# Design review: a minibinder against a Streptomyces recombinase

The target was a resolvase/invertase-type recombinase catalytic domain-containing protein from Streptomyces.

Target sequence: MTTPPPLAFIYDRNVIQSTQHLDMRLTGCRNYADRHGWVVADQWIDLGDDALEEARPRFGALLEIMRREAPFRPVICLVHNWSRLAHDGGLRSALQTRVALAGGYCATTFDESDERSHAVLVGRGDA

Starting binder: QYVYSEEELRAERWYERLFRKQREGVKAAGITDPEILDEFAKDQESDYQSFLEEIRRYGGSDIPYDPD

Predicted starting complex, target first:
């Protein structure tokens, strides 16, 4: 009996209702999860003013489910790039902390993550 | 130095046109809230760099040649 594969919670946001960029980013996330053997749970998207505010109601809903799953398998908040959390570094760090407190970690589709693996030197894979 | 591929150069031109059309569309829609406009501009820059990097890593055979 093996541990279930990691569960990926795809997160994105858009301040303006443009579906082309959103669709491209979501596709990138799904392809990345597939390449890593991660199961995609769902996608959570904050739109308009919600994409600007710290409350981020869809992000909050993502965290509720993540907390329930974290005891049973690795749980990952997957974003296309770090700006999908926030452009502001302080807000981005706060959101990353909320994911960590829910028992998971954040990752981008560019092999970046905050899994506490400062083994960025070990597991970096740059080359 | 790294030499850009033809695919990267084509993508760069395509994305620049797409993003310009989107900025023009935002102006035409009368969107004036500076907080929204600032965030949108930051999103465009972030998306541009990310999509180019995605092409460098995974290829861009799906890039439309005509954004119109």

All structures and binding effects described here were inferred by computation, and none was measured.

## Round 1: E12->I and G60->L

Binder E12, in helix 1, became isoleucine, and G60, in a loop, became leucine; neither had been in steady contact with the target. The pair was predicted to bind more tightly and became the current lead. The new side chains also lacked steady contacts, but binder D62 gained a salt bridge to target R35, and binder P64 settled against target M24. An indirect effect on the loop's shape was plausible, though neither mutation could be credited alone.

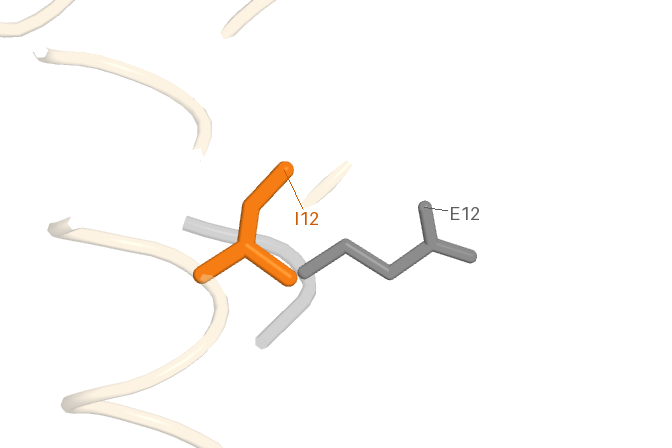
E12->I, with the old side chain gray and the new one orange; target residues, blue in other close-ups, are too distant to appear. Here and below, any dashes link polar atoms that lie close in one sampled model; the discussion ignores those that don't recur across predictions.

## Round 2: I36->T

In helix 2, binder I36, which rested against target V15, became threonine. Predicted binding was essentially unchanged, and the mutation was not kept. T36 still met V15, suggesting that a smaller branched side chain sufficed.

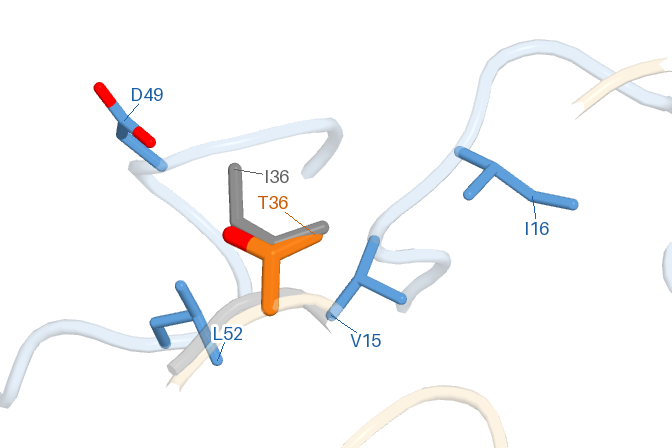
I36->T with target V15, I16, D49 and L52.

## Round 3: K42->R

Arginine replaced binder K42, a helix 2 residue lying against target H87. By the model, the variant was about as likely to bind, so lysine stayed. R42 preserved both the positive charge and the H87 contact, which probably explained the similarity.

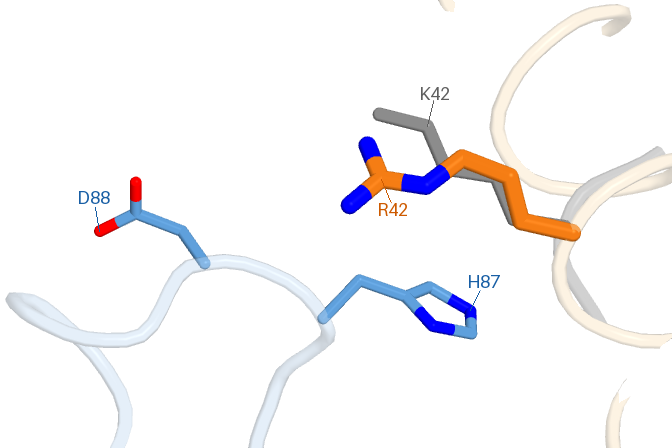
K42->R beside target H87 and D88.

## Round 4: E53->G and Y58->Q

Both mutations fell in helix 2, where binder E53 leaned on target F110 and binder Y58 hydrogen-bonded to the backbone of target T109. The result was a poorer predicted binder and was set aside. G53 had no lasting contact, while Q58 only grazed target D111. Glycine may have cost both F110 coverage and helix stability, but its effect was not isolated.

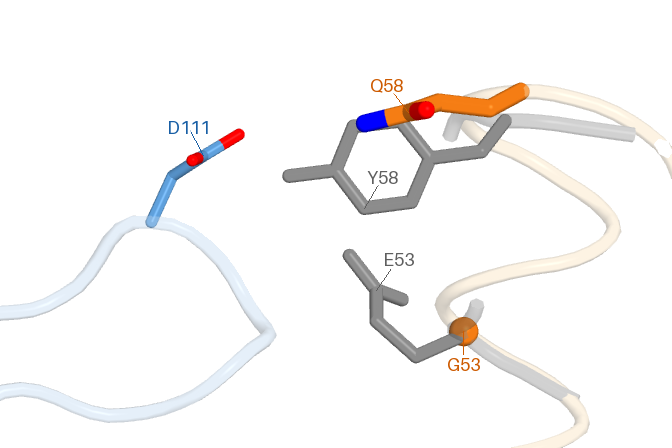
Y58->Q and E53->G with target D111, the old binder overlaid on the new pose.

## Round 5: Y58->N

Binder Y58, still hydrogen-bonded to the target T109 backbone, was changed alone to asparagine. The model made this variant more likely to bind, and it became the current lead. N58 had no steady target partner, although binder S46 gained hydrogen bonds to target N81 and S83. The tyrosine's bond appeared dispensable, but local contacts did not explain the gain.

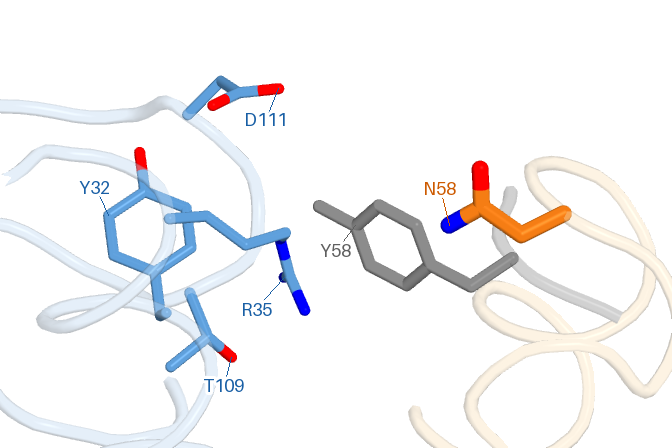
Y58->N with target Y32, R35, T109 and D111.

## Round 6: E35->R

This mutation reversed the charge of binder E35, which only brushed target L52 from helix 2. Tighter binding was predicted, and the arginine joined the current lead. Binder R35 lay against L52 and formed a salt bridge with target D49. A positive side chain probably suited this acidic neighborhood better than glutamate had.

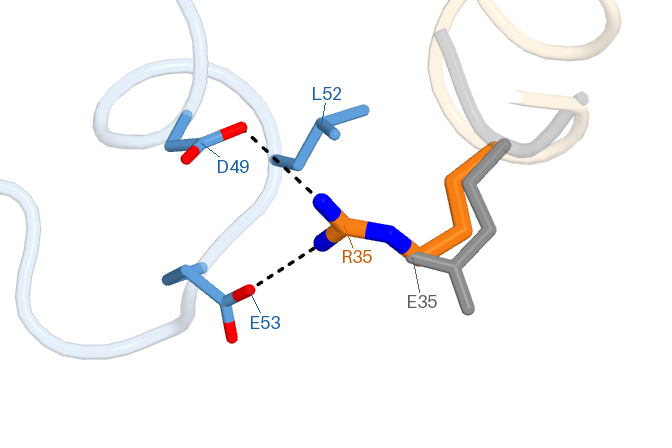
E35->R near target D49, L52 and E53.

## Round 7: L18->H and S46->R

Binder L18, in helix 1, rested on target Q20, while binder S46, in helix 2, made only glancing contact with target N81, S83 and H87. With histidine and arginine in their places, the design was predicted to bind far more weakly and was dropped. H18 hydrogen-bonded to Q20 and R46 to N81, but binder D43 lost its salt bridge to target R13, and binder S50 its bond to N81. The bulky arginine may have disturbed this polar network, though histidine could have shared the blame.

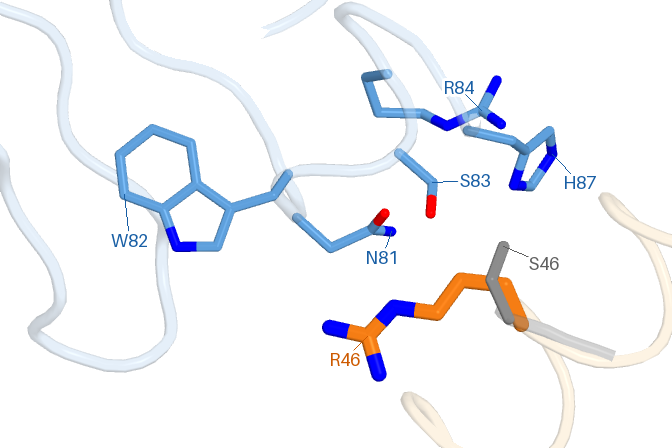
S46->R among target N81, W82, S83, R84 and H87.

## Round 8: D47->E

Binder D47, salt-bridged from helix 2 to target R25, was lengthened to glutamate. That made a poorer predicted binder, so aspartate remained. E47 kept the bridge and added packing against R25, while binder Q22 lost its hydrogen bond to target H21. With charge conserved, the extra length was the likely problem.

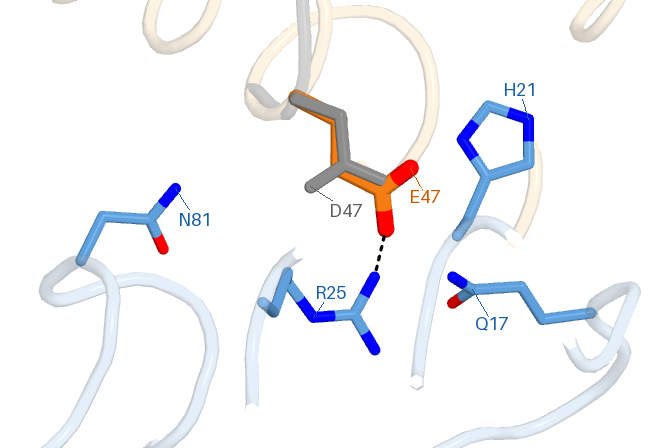
D47->E with target Q17, H21, R25 and N81.

## Round 9: E54->H

Histidine replaced binder E54, which skimmed target F110 from helix 2. The variant was neither a better nor a poorer predicted binder, and the current lead stood. H54 touched F110 just as lightly, suggesting that the negative charge contributed little.

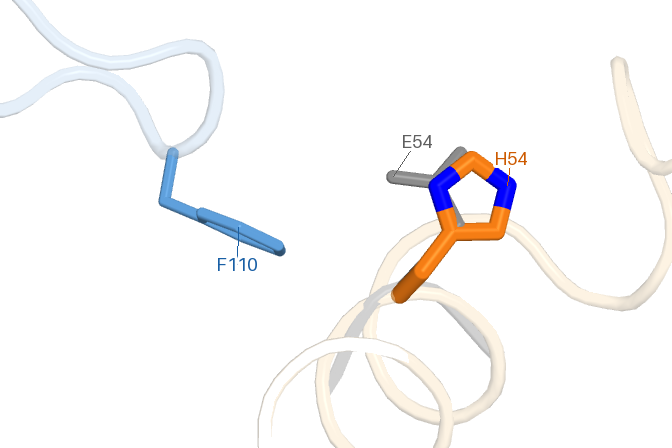
E54->H beside target F110.

## Round 10: E54->L

The same binder glutamate, at the fringe of target F110, next became leucine. By the model, this design was less likely to bind, and it was not adopted. L54 packed against F110, and binder R57 gained a hydrogen bond to that residue's backbone. These added contacts left the decline unexplained.

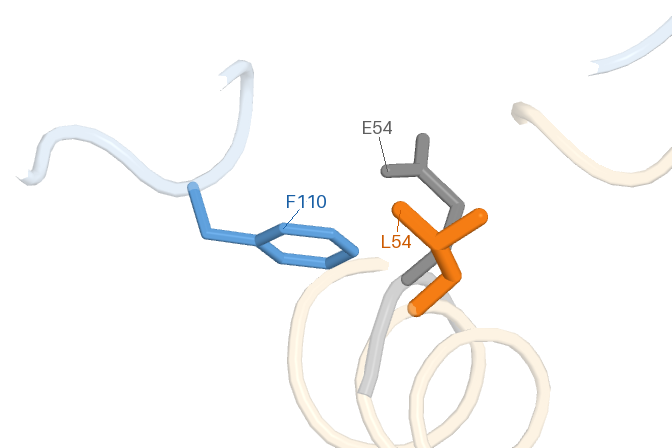
E54->L beside target F110.

## Round 11: I36->Q

Binder I36, in contact with target V15, was exchanged for glutamine. Weaker binding was predicted, so isoleucine was retained. Q36 still reached V15 and added a hydrogen bond to target D49. Since threonine had been tolerated, polarity alone seemed a less likely cause than the loss of a compact, branched shape.

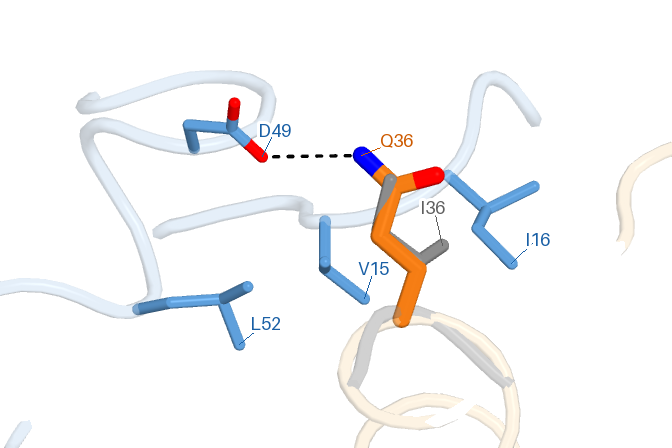
I36->Q with target V15, I16, D49 and L52.

## Round 12: R57->M

Late in helix 2, binder R57 lay against target F110 and formed a salt bridge with target D111. Methionine here left predicted binding about level and was not carried forward. M57 gave up the bridge but stayed on F110, suggesting that a long nonpolar side chain could compensate for the missing charge.

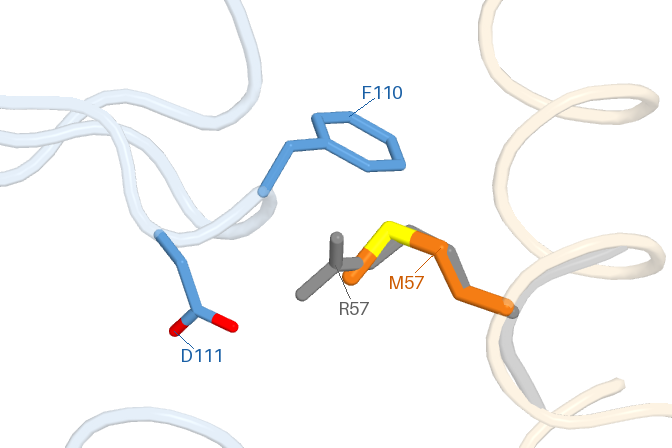
R57->M with target F110 and D111.

## Round 13: L18->Y

Tyrosine took the place of binder L18, which sat against target Q20. The variant was predicted to bind more weakly, and the current lead was unchanged. Y18 contacted target Q20 and H21 and hydrogen-bonded to the H21 backbone, while binder Q22 lost its hold on target I16 and H21. The larger ring may have made its contacts at its neighbor's expense.

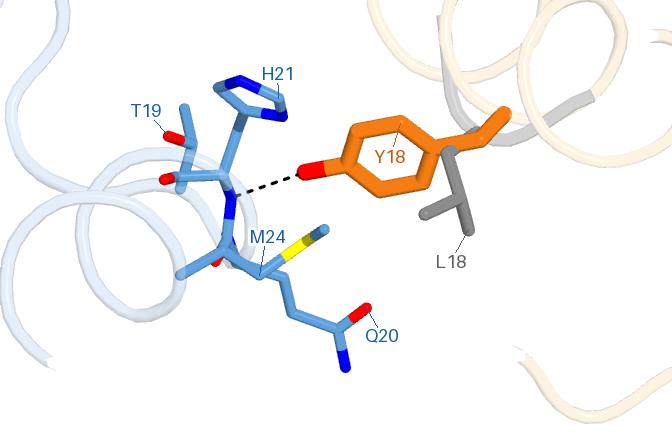
L18->Y near target T19, Q20, H21 and M24.

## Round 14: V26->F and R57->A

Binder V26, touching target I16 from helix 1, became phenylalanine, and binder R57, the partner of target F110 and D111, became alanine. A much poorer predicted binder resulted and was discarded. A57 made no steady contact; F26 still met I16, but binder Q22 and F40 no longer did. Crowding around I16, uncovering F110, or both could have been responsible.

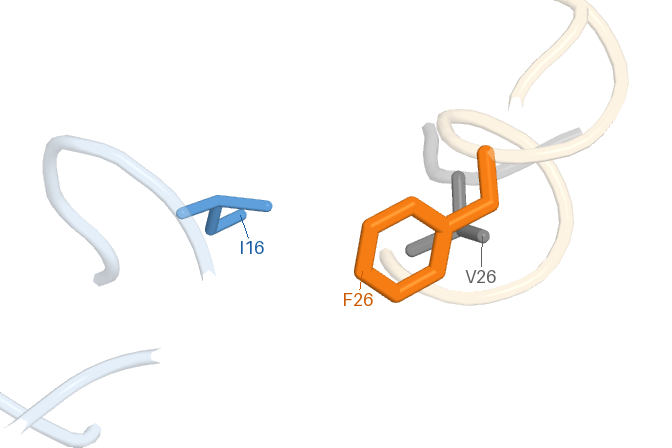
V26->F beside target I16.

## Round 15: S50->T and R57->K

In helix 2, binder S50 hydrogen-bonded to target N81 and binder R57 paired with target D111, while both rested on target F110. Changing them to threonine and lysine made the design far less likely to bind, by the model, and neither mutation was kept. T50 retained serine's contacts and added target H80. K57 bonded to the F110 backbone but lost the packing and the salt bridge. Given methionine's tolerance at 57, lost packing or threonine's extra bulk seemed likelier causes than the lost bridge alone.

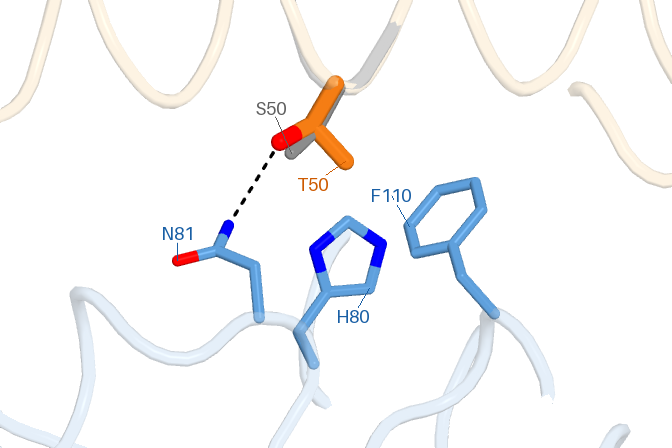
S50->T with target H80, N81 and F110.

## Round 16: L18->E and F19->V

In helix 1, binder L18 and F19, which met target Q20 and H21 respectively, became glutamate and valine. The prediction was for weaker binding, so the pair was rejected. E18 only grazed Q20 and H21, and V19 had no persistent contact. Reduced coverage of this target helix was a plausible cause, with each mutation's share unknown.

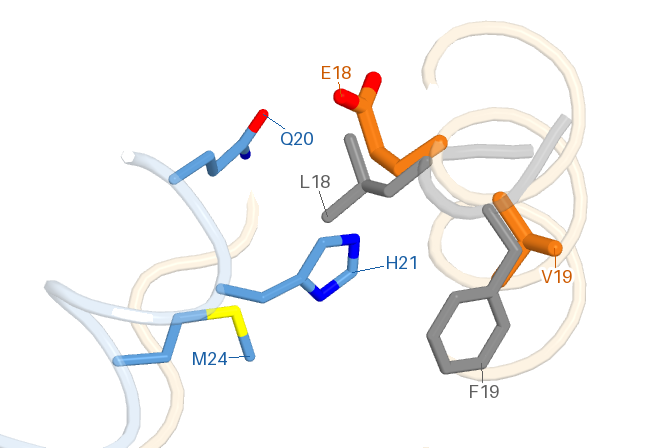
L18->E and F19->V near target Q20, H21 and M24.

## Round 17: L18->F and E39->W

Phenylalanine replaced binder L18, next to target Q20. Tryptophan replaced binder E39, a helix 2 residue that formed a salt bridge with target R13 and nestled against target V15, L52 and H87. This design was a far poorer predicted binder and was abandoned. It could not be placed reliably on the target, so its contacts were unknown. Putting a bulky, neutral ring opposite R13 was a reasonable suspect, but was never tried alone.

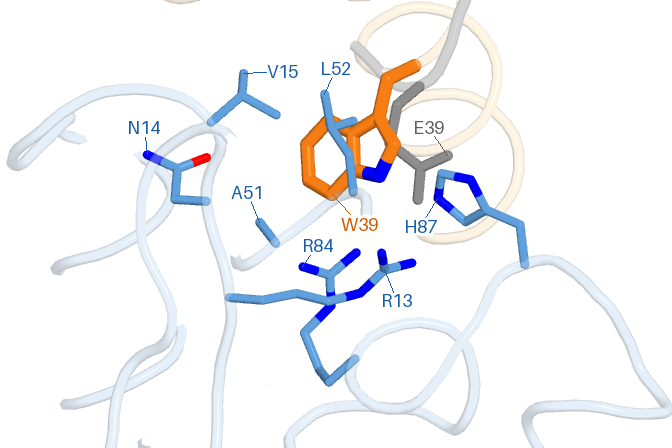
E39->W with target residues including R13, V15, L52 and H87.

## Round 18: F19->Q and Q22->A

Binder F19, resting on target H21, became glutamine. Binder Q22, which touched target I16 and hydrogen-bonded to H21 from the same helix, became alanine. The variant was predicted to bind more tightly and became the current lead. Q19 both packed against H21 and hydrogen-bonded to it, while A22 made only faint contacts. Binder F40 gained contact with target Q17, although binder R35 lost its bridge to target D49. Glutamine may have taken over the H21 bond as alanine made room, but the mutations were not separated.

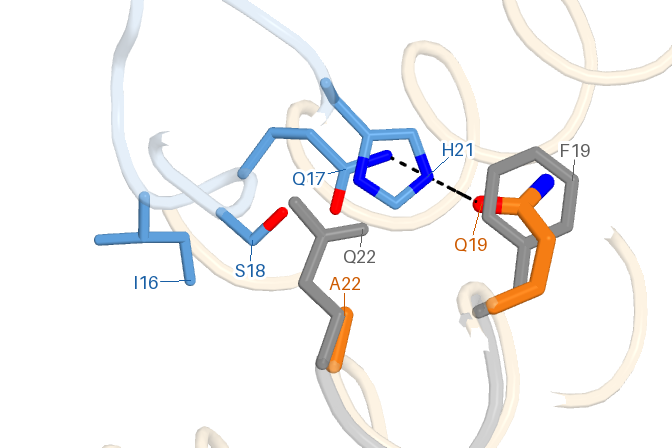
Q22->A and F19->Q with target I16, Q17, S18 and H21.

## The resulting design

The round 18 design was the best overall and a far better predicted binder than the start. It carried E12->I, F19->Q, Q22->A, E35->R, Y58->N and G60->L.

Final binder: QYVYSEEELRAIRWYERLQRKAREGVKAAGITDPRILDEFAKDQESDYQSFLEEIRRNGLSDIPYDPD

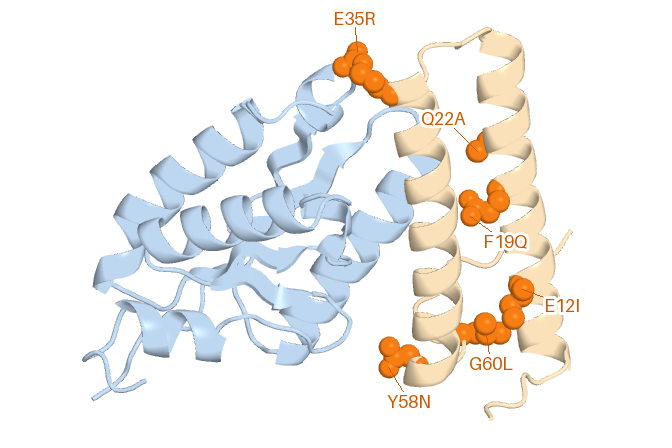
The final complex, with the target pale blue, the binder pale orange and side chains that differ from the start as orange spheres.

## What this target wants

The predictions favored a polar center flanked by packing contacts. Acidic binder residues E39, D43 and D47 paired with target R13, R84 and R25 respectively, with aspartate preferred to glutamate at 47. Hydrophobic binder V26, I31, I36 and F40 surrounded target I16, while binder W14, Y15, F51 and P64 covered target M24. Binder S50, E53 and R57 met target F110, and methionine served about as well at 57. Many of these positions were never varied alone, so their roles rested mainly on modelled contacts.

Elsewhere on the binder, the model favored arginine at 35, asparagine at 58, leucine at 18, a compact branched residue at 36, and the pairs Q19 with A22 and I12 with L60. It disfavored the single mutations L18->Y, I36->Q, D47->E and E54->L, even though each added contacts. The largest predicted losses came from paired mutations that put bulk at 39 or 46, or enlarged 26 or 50 while removing position 57's packing against target F110.